# Reading a nanobody interface through its side chains

The target is a bacterial Phage-Barnase-EndoU-ColicinE5/D-RelE-like nuclease domain-containing protein, possibly just one domain of it.

Target sequence: MGAGNSRLYKNTKGALKPEHLMDELRQSGVKFNEEDVVMITKTKKKRLVWLEKGNETKGLKHIIDGHEKDFKNKFGVSKENIPSAIKDIFENGTEISSKRKNNGLEQVYLYKGEYIVITGVGTNGFIVSVYPGGGSR

Starting nanobody (VHH) sequence: QLQLVESGGGLVQAGGSLRLSCTASGSTSWMGWFRQGPGKEREFVAGILVRKGVIYYADSVKGRFTISRDNAKNTLYLQMNSLKSEDTAVYYCAAQSLSNPNDKVWGKGTRVTVSS

A model of the two together, with the target as the first chain:
């Protein structure tokens, strides 16, 4: 049961958590909070990445709290569709940078005419944050 | 349908400079440079969002390379200074068209060789 909080996101037909990818994550030996997974996918480079419900500093809650308006204004993506938009960025965007920063990975994707910054913990595929990059405020 | 024509590659001594150019045949939402060194994967060098002017550089070239664009000519430039042997590569211009922003179009590439 991938029983996420339906008010936080939509998971129509299990498209966000295909069982074969969840099985791959289970078999990988990586620690993760299975009941909290809201989205899992593979990048074009075949790396497994996943998003958890999270908290104030990481995951879906962190992304919503900090960047909900950015997703709506730049991509027309409502809060409930942020996980599917993140999945689409990984599957259809173009990775233009990948570097180690602090204790995690910082990647930049080109997606629908925007730079998207994705941060993670280590190199294991856990997503900490996702937000449109570029220009100072 | 979008076409990119690169120029400016060549042989240069370490510490020297080169300027690459890339002209697009149509409107673009993003333009940038990638490079592929001997035995390496193609890697991002620098790119610009055409309308917003937002620029990213790879860490390995930041401070040494400068990207700029002539909007009237649909031409992207890469000024490469303080060149190192590690910069030896085929440099590819890339762009996303304004009409089909998910597809990236590639130029044929221009070779840069940095001799020590």
């Amino acid at each position: 049961m991938g029983a996420g909080n339906s008010r936080l996101y939509k998971n129509t037909k299990g498209a966000l958590k295909p069982e074969h990818l969840m099985d791959e994550l289970r078999q990988s030996g990586v620690k993760f909070n299975e009941e909290d997974v809201v989205m899992i996918t593979k990048t074009k480079k075949k790396r497994l990445v996943w998003l958890e419900k999270g908290n104030e500093t990481k995951g879906l809650k962190h992304i919503i709290d900090g960047h909900e308006k950015d997703f709506k204004n730049k991509f027309g993506v409502s809060k409930e569709n942020i996980p599917s938009a993140i999945k689409d960025i990984f599957e259809n965007g173009t990775e233009i940078s990948s570097k180690r920063k602090n204790n995690g990975l910082e990647q930049v994707y080109l997606y629908k005419g925007e730079y998207i910054v994705i941060t993670g913990v280590g190199t294991n595929g856990f997503i900490v944050s996702v937000y449109p990059g570029g220009g100072s405020r | 349908q979008l076409q990119l024509v690169e120029s400016g590659g060549g042989l240069v001594q370490a510490g020297g400079s080169l300027r690459l150019s890339c002209t697009a045949s149509g409107s673009t939402s993003w333009m940038g440079w990638f490079r592929q060194g001997p035995g390496k994967e193609r890697e991002f060098v620098a790119g610009i969002l055409v309308r917003k002017g937002v620029i990213y550089y790879a860490d390995s070239v930041k401070g040494r390379f400068t990207i700029s664009r002539d909007n009237a000519k649909n031409t992207l430039y890469l000024q490469m200074n303080s060149l190192k042997s590690e910069d030896t590569a085929v440099y590819y211009c890339a762009a996303q068209s304004l009409s089909n922003p998910n597809d990236k179009v590639w130029g044929k590439g221009t070779r840069v060789t940095v001799s020590s």

The site combines target strand residues Thr94, Ile96, Val108, Leu110, Glu114 and Tyr115 with nearby loops. The binder's Trp30, Leu49, Val54 and Tyr56 gather around Tyr115, while its Phe44 rests on Ile96. Binder Lys52 and Asp59 form salt bridges with target Glu114 and Lys99, respectively.

Numbering runs sequentially along each chain and follows no antibody scheme. All structures and changes in binding here come from computation, not experiment. Each variant is built on the baseline, the best design so far.

## 1. Trp30Met

Problem: What happens when Trp30Met puts a flexible chain at the end of the binder's CDR1?

Solution: The modelled interaction gets weaker, and the baseline stands. Tryptophan lies against target Leu110 and Tyr115 and hydrogen-bonds to the latter. Methionine has neither its flat ring nor its NH donor, which may be why the variant cannot be placed reliably.

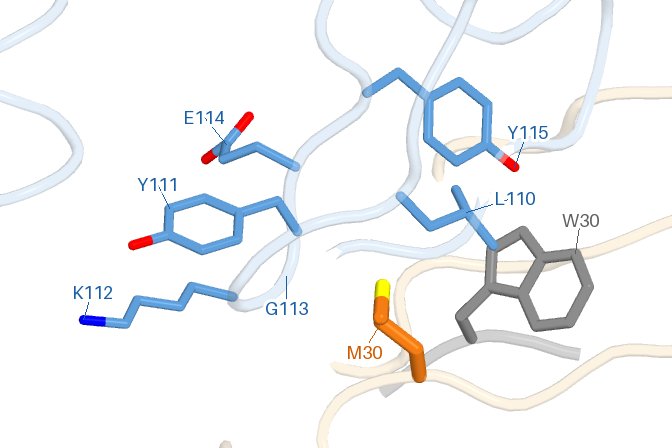
Trp30Met, with the old side chain in gray, the new in orange and target residues, including Leu110 and Tyr115, in blue. Each close-up shows one of several predicted models, with close polar atoms joined by dashes; only those that persist from model to model count as bonds in the text.

## 2. Leu49Arg

Problem: How does Leu49Arg, a positive charge in CDR2, fare?

Solution: It scores far below the baseline. Leucine covers target Gly113, Glu114 and Tyr115, whereas the arginine variant has no dependable binding geometry. Pairing with Glu114 might seem attractive, but this spot apparently prefers compact, nonpolar packing.

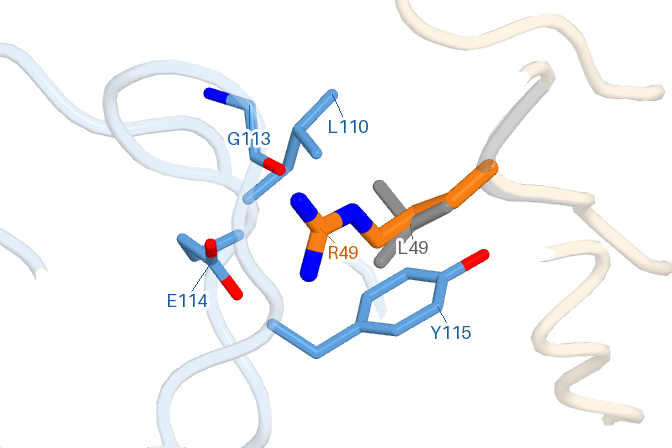
Leu49Arg overlaid on the earlier design's pose, beside target Gly113, Glu114 and Tyr115.

## 3. Trp30Val

Problem: What does a small, branched side chain do in Trp30Val?

Solution: The modelled interface deteriorates sharply. No trustworthy arrangement emerges, but valine is probably too short to span target Leu110 and Tyr115 as tryptophan does, and its side chain cannot hydrogen-bond.

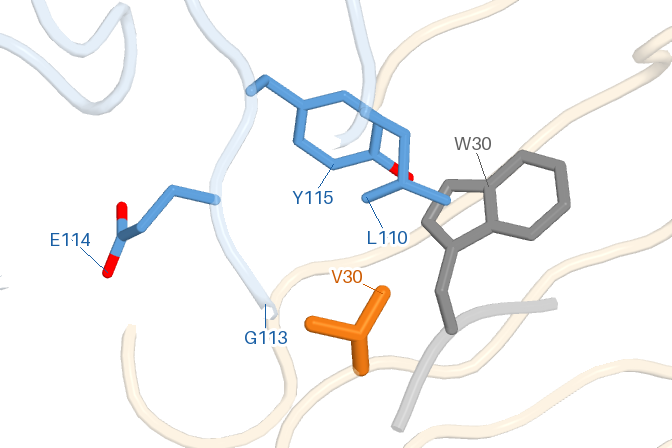
Trp30Val near target Leu110 and Tyr115.

## 4. Trp30Leu

Problem: And Trp30Leu, with one more carbon than valine?

Solution: It too comes out far behind in the prediction, so tryptophan stays. The model cannot say where this variant sits. Hydrophobicity alone seems a poor substitute for the indole's fit against target Leu110 and Tyr115.

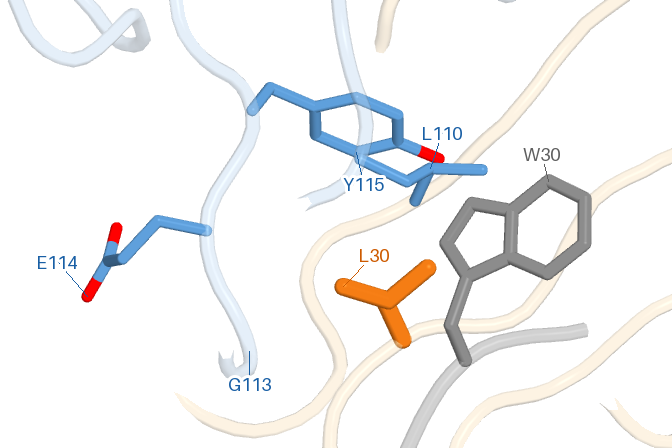
Trp30Leu with target Leu110, Glu114 and Tyr115.

## 5. Tyr56Gly

Problem: Tyr56Gly removes a side chain just after CDR2. What follows?

Solution: The modelled interaction becomes much weaker. Tyrosine leans on target Val108 and Tyr115, and without it the binder's placement is uncertain. Glycine likely leaves that surface uncovered and may loosen the binder's strand.

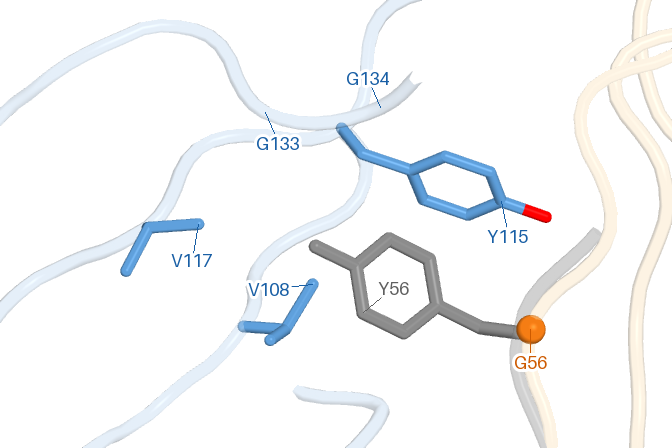
Tyr56Gly superimposed on the earlier design's pose, near target Val108 and Tyr115.

## 6. Tyr56Leu

Problem: What if the same position turns aliphatic, with Tyr56Leu?

Solution: The modelled interface improves greatly, and this variant becomes the baseline. Leucine keeps the contacts with target Val108 and Tyr115, and elsewhere binder Gln96 gains a hydrogen bond to target Thr94. A smaller nonpolar group may fit this patch better and let the binder settle.

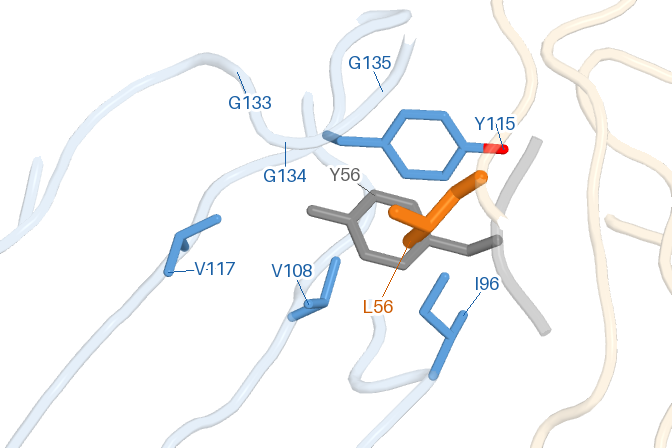
Tyr56Leu among target Ile96, Val108 and Tyr115.

## 7. Pro101Gly

Problem: Pro101Gly trades a rigid CDR3 residue for a flexible one. Which way does the prediction move?

Solution: The variant scores above the baseline and replaces it. Proline only grazes target Thr94, and glycine makes no lasting contact, so direct interactions do not explain the gain. A freer backbone may help neighboring residues find their places.

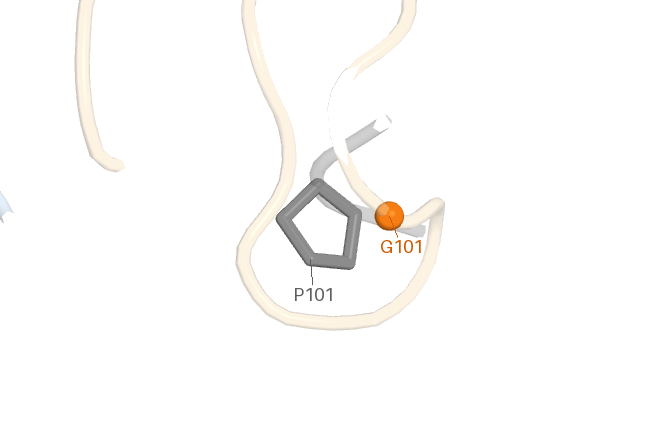
Pro101Gly, with no target residue near enough to be drawn.

## 8. Trp30Phe

Problem: How does a different aromatic ring, Trp30Phe, compare?

Solution: It comes out behind in the prediction. In the current baseline, tryptophan touches target Ile96, Leu110 and Tyr115. Phenylalanine keeps the first two but loses both the packing and the hydrogen bond with Tyr115.

The binder also shifts. Its Gly47 loses a backbone hydrogen bond to Tyr115, its Val54 moves from Tyr115 to target Gly134, its Leu49 exchanges target Gly113 for Ile116, and its Arg51 gains a salt bridge to target Glu114. The indole thus appears to help align the binder on Tyr115.

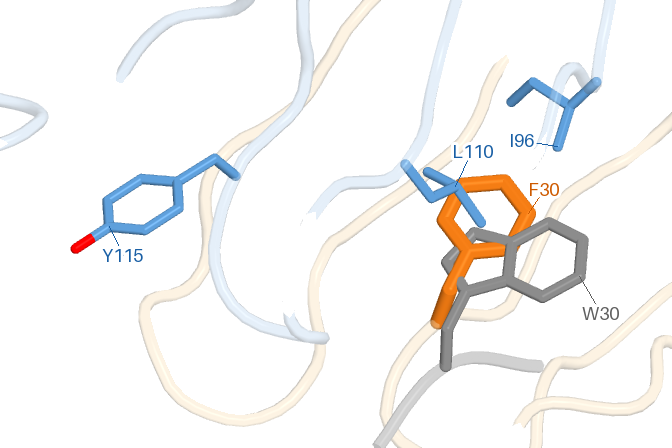
Trp30Phe alongside target Ile96, Leu110 and Tyr115.

## 9. Leu56Ile

Problem: Leu56Ile moves a side-chain branch nearer the backbone. What is the effect?

Solution: The modelled interaction weakens greatly, and leucine is retained. Isoleucine still meets target Tyr115 but exchanges Val108 for Gly135. Binder Gln96 gains contact with target Leu110 while losing its hydrogen bond to Thr94, and binder Lys104 loses one to the backbone of target Glu95. Since the two side chains are isomers, shape is the likely cause.

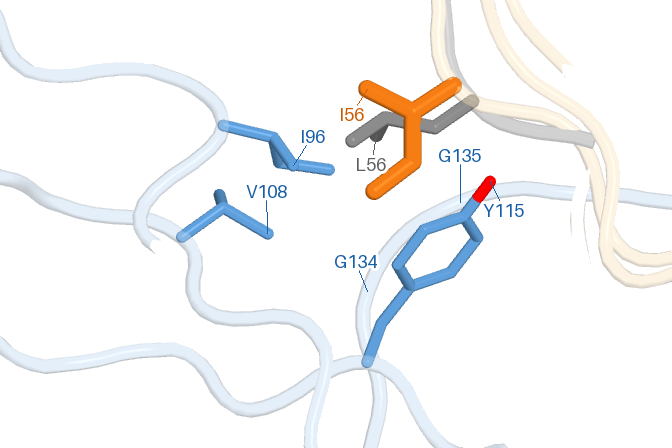
Leu56Ile near target Val108, Tyr115 and Gly135.

## 10. Leu49Ile

Problem: What does the same exchange do in CDR2, as Leu49Ile?

Solution: This variant scores below the baseline. Isoleucine stays against target Glu114 and Tyr115 but no longer touches Gly113. Leucine, branching farther out, seems better shaped to reach that loop.

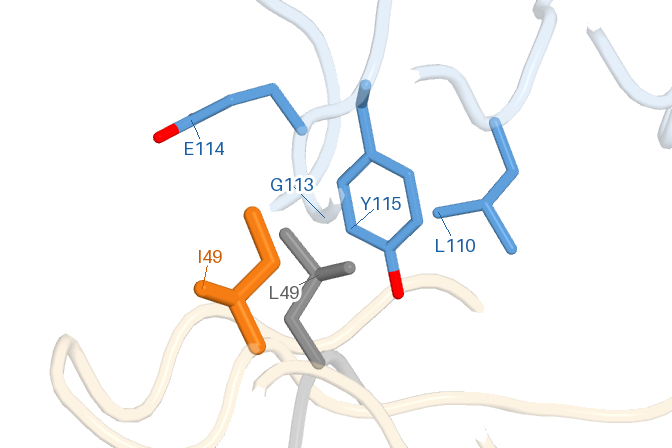
Leu49Ile beside target Gly113, Glu114 and Tyr115.

## 11. Asp103Glu

Problem: Asp103Glu lengthens an acidic CDR3 side chain by one carbon. Where does it rank?

Solution: It falls far behind in the prediction and is dropped. Aspartate just brushes target Lys44, and glutamate has no consistent target partner. These contacts do not account for so large a loss, though a change in loop shape might.

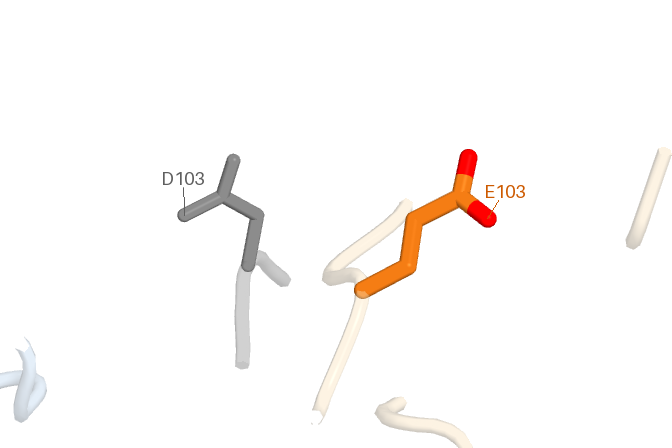
Asp103Glu, with the old binder overlaid on the new pose and no target residue close enough to show.

## 12. Leu56Thr

Problem: How is a hydroxyl group received in Leu56Thr?

Solution: The modelled interface deteriorates severely. Leucine's packing against target Val108 and Tyr115 gives way to an unresolved placement. Threonine is shorter, more polar and branched like isoleucine, any of which could suit this patch poorly.

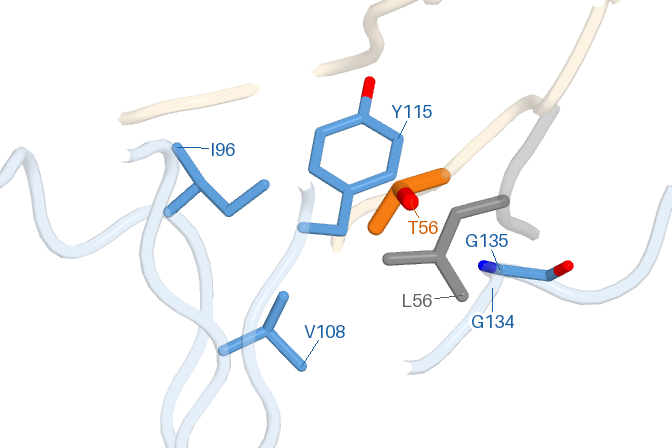
Leu56Thr with target Ile96, Val108 and Tyr115.

## 13. Lys104Leu

Problem: What comes of removing a charge late in CDR3 with Lys104Leu?

Solution: The modelled interaction gets stronger, and the mutation joins the baseline. Both residues rest against target Thr94, but leucine gives up the hydrogen bond to the backbone of target Glu95. Covering threonine's methyl group without bringing a charge to the interface may outweigh that loss.

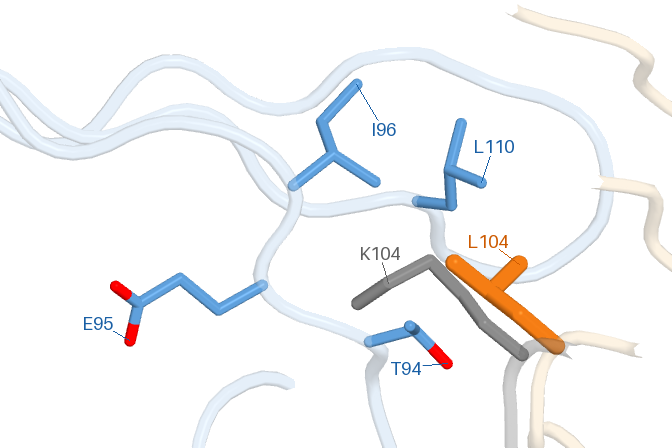
Lys104Leu next to target Thr94, Glu95 and Ile96.

## 14. Gly47Arg

Problem: Gly47Arg adds a long, charged side chain just before CDR2. How does the design respond?

Solution: It scores far below the baseline, so glycine remains. Glycine's backbone hydrogen-bonds to target Tyr115, while the arginine variant yields no convincing complex. Such a close approach probably leaves little room for bulk.

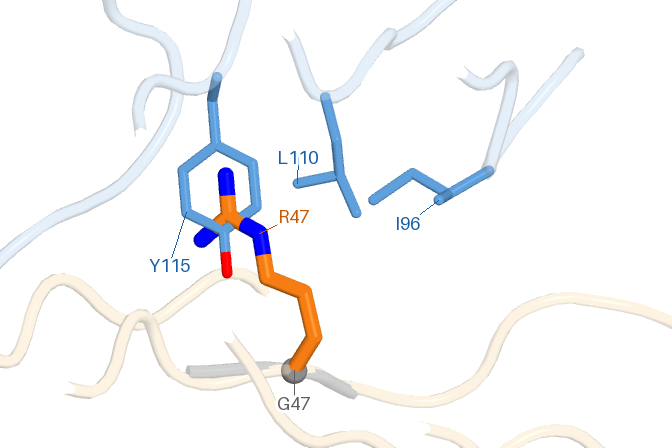
Gly47Arg placed on the earlier design's pose, with target Ile96, Leu110 and Tyr115.

## 15. Leu56Met

Problem: What about an unbranched, nonpolar chain, as in Leu56Met?

Solution: The prediction is about level, and the baseline keeps leucine. Methionine preserves the contacts with target Val108 and Tyr115 and adds Gly134. Its flexibility likely lets it mimic leucine, with no evident benefit from the extra contact.

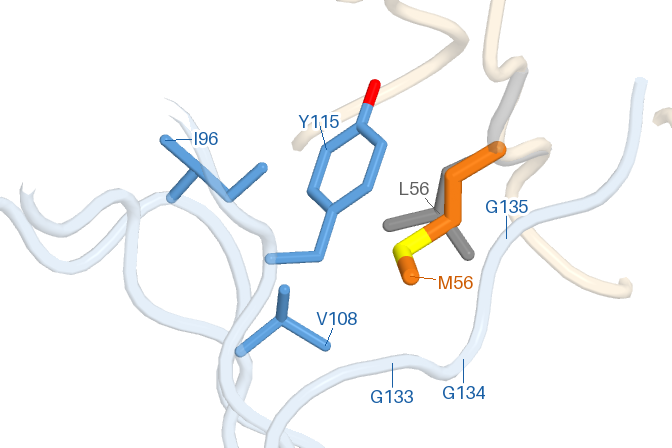
Leu56Met near target Val108, Tyr115 and Gly134.

## What the target asks of a binder

The best design carries Tyr56Leu/Pro101Gly/Lys104Leu. It comes out far ahead of the start in the prediction, with a confidently modelled interface.

Final sequence: QLQLVESGGGLVQAGGSLRLSCTASGSTSWMGWFRQGPGKEREFVAGILVRKGVILYADSVKGRFTISRDNAKNTLYLQMNSLKSEDTAVYYCAAQSLSNGNDLVWGKGTRVTVSS

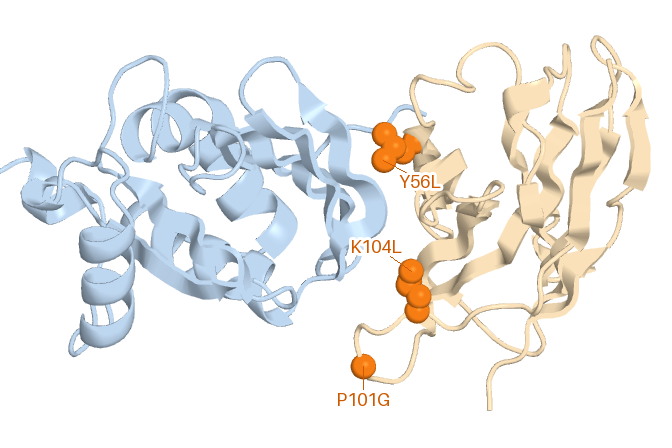
The final complex, with the target in pale blue, the binder in pale orange and side chains that differ from the start as orange spheres.

The predictions favor a binder that closely surrounds target Tyr115 and covers the neighboring Ile96, Val108 and Leu110. On the binder, that means tryptophan at 30 for broad packing plus a hydrogen bond, leucine at 49 to reach target Gly113, and glycine at 47, where the backbone meets Tyr115. Binder position 56 does best with leucine or methionine, medium-sized nonpolar chains that touch both Val108 and Tyr115.

In CDR3, the predictions favor glycine over proline at 101, aspartate over glutamate at 103, and leucine over lysine at 104, beside target Thr94. The salt bridges from binder Lys52 and Asp59 persist in the final model, although no variant tests them.

The models argue against arginine at binder position 47 or 49, smaller substitutes for Trp30, glycine at 56, and branching next to the backbone at 49 or 56. Even a conservative exchange deserves caution, because predicted binding at this site appears to depend on side-chain shape as well as chemical class.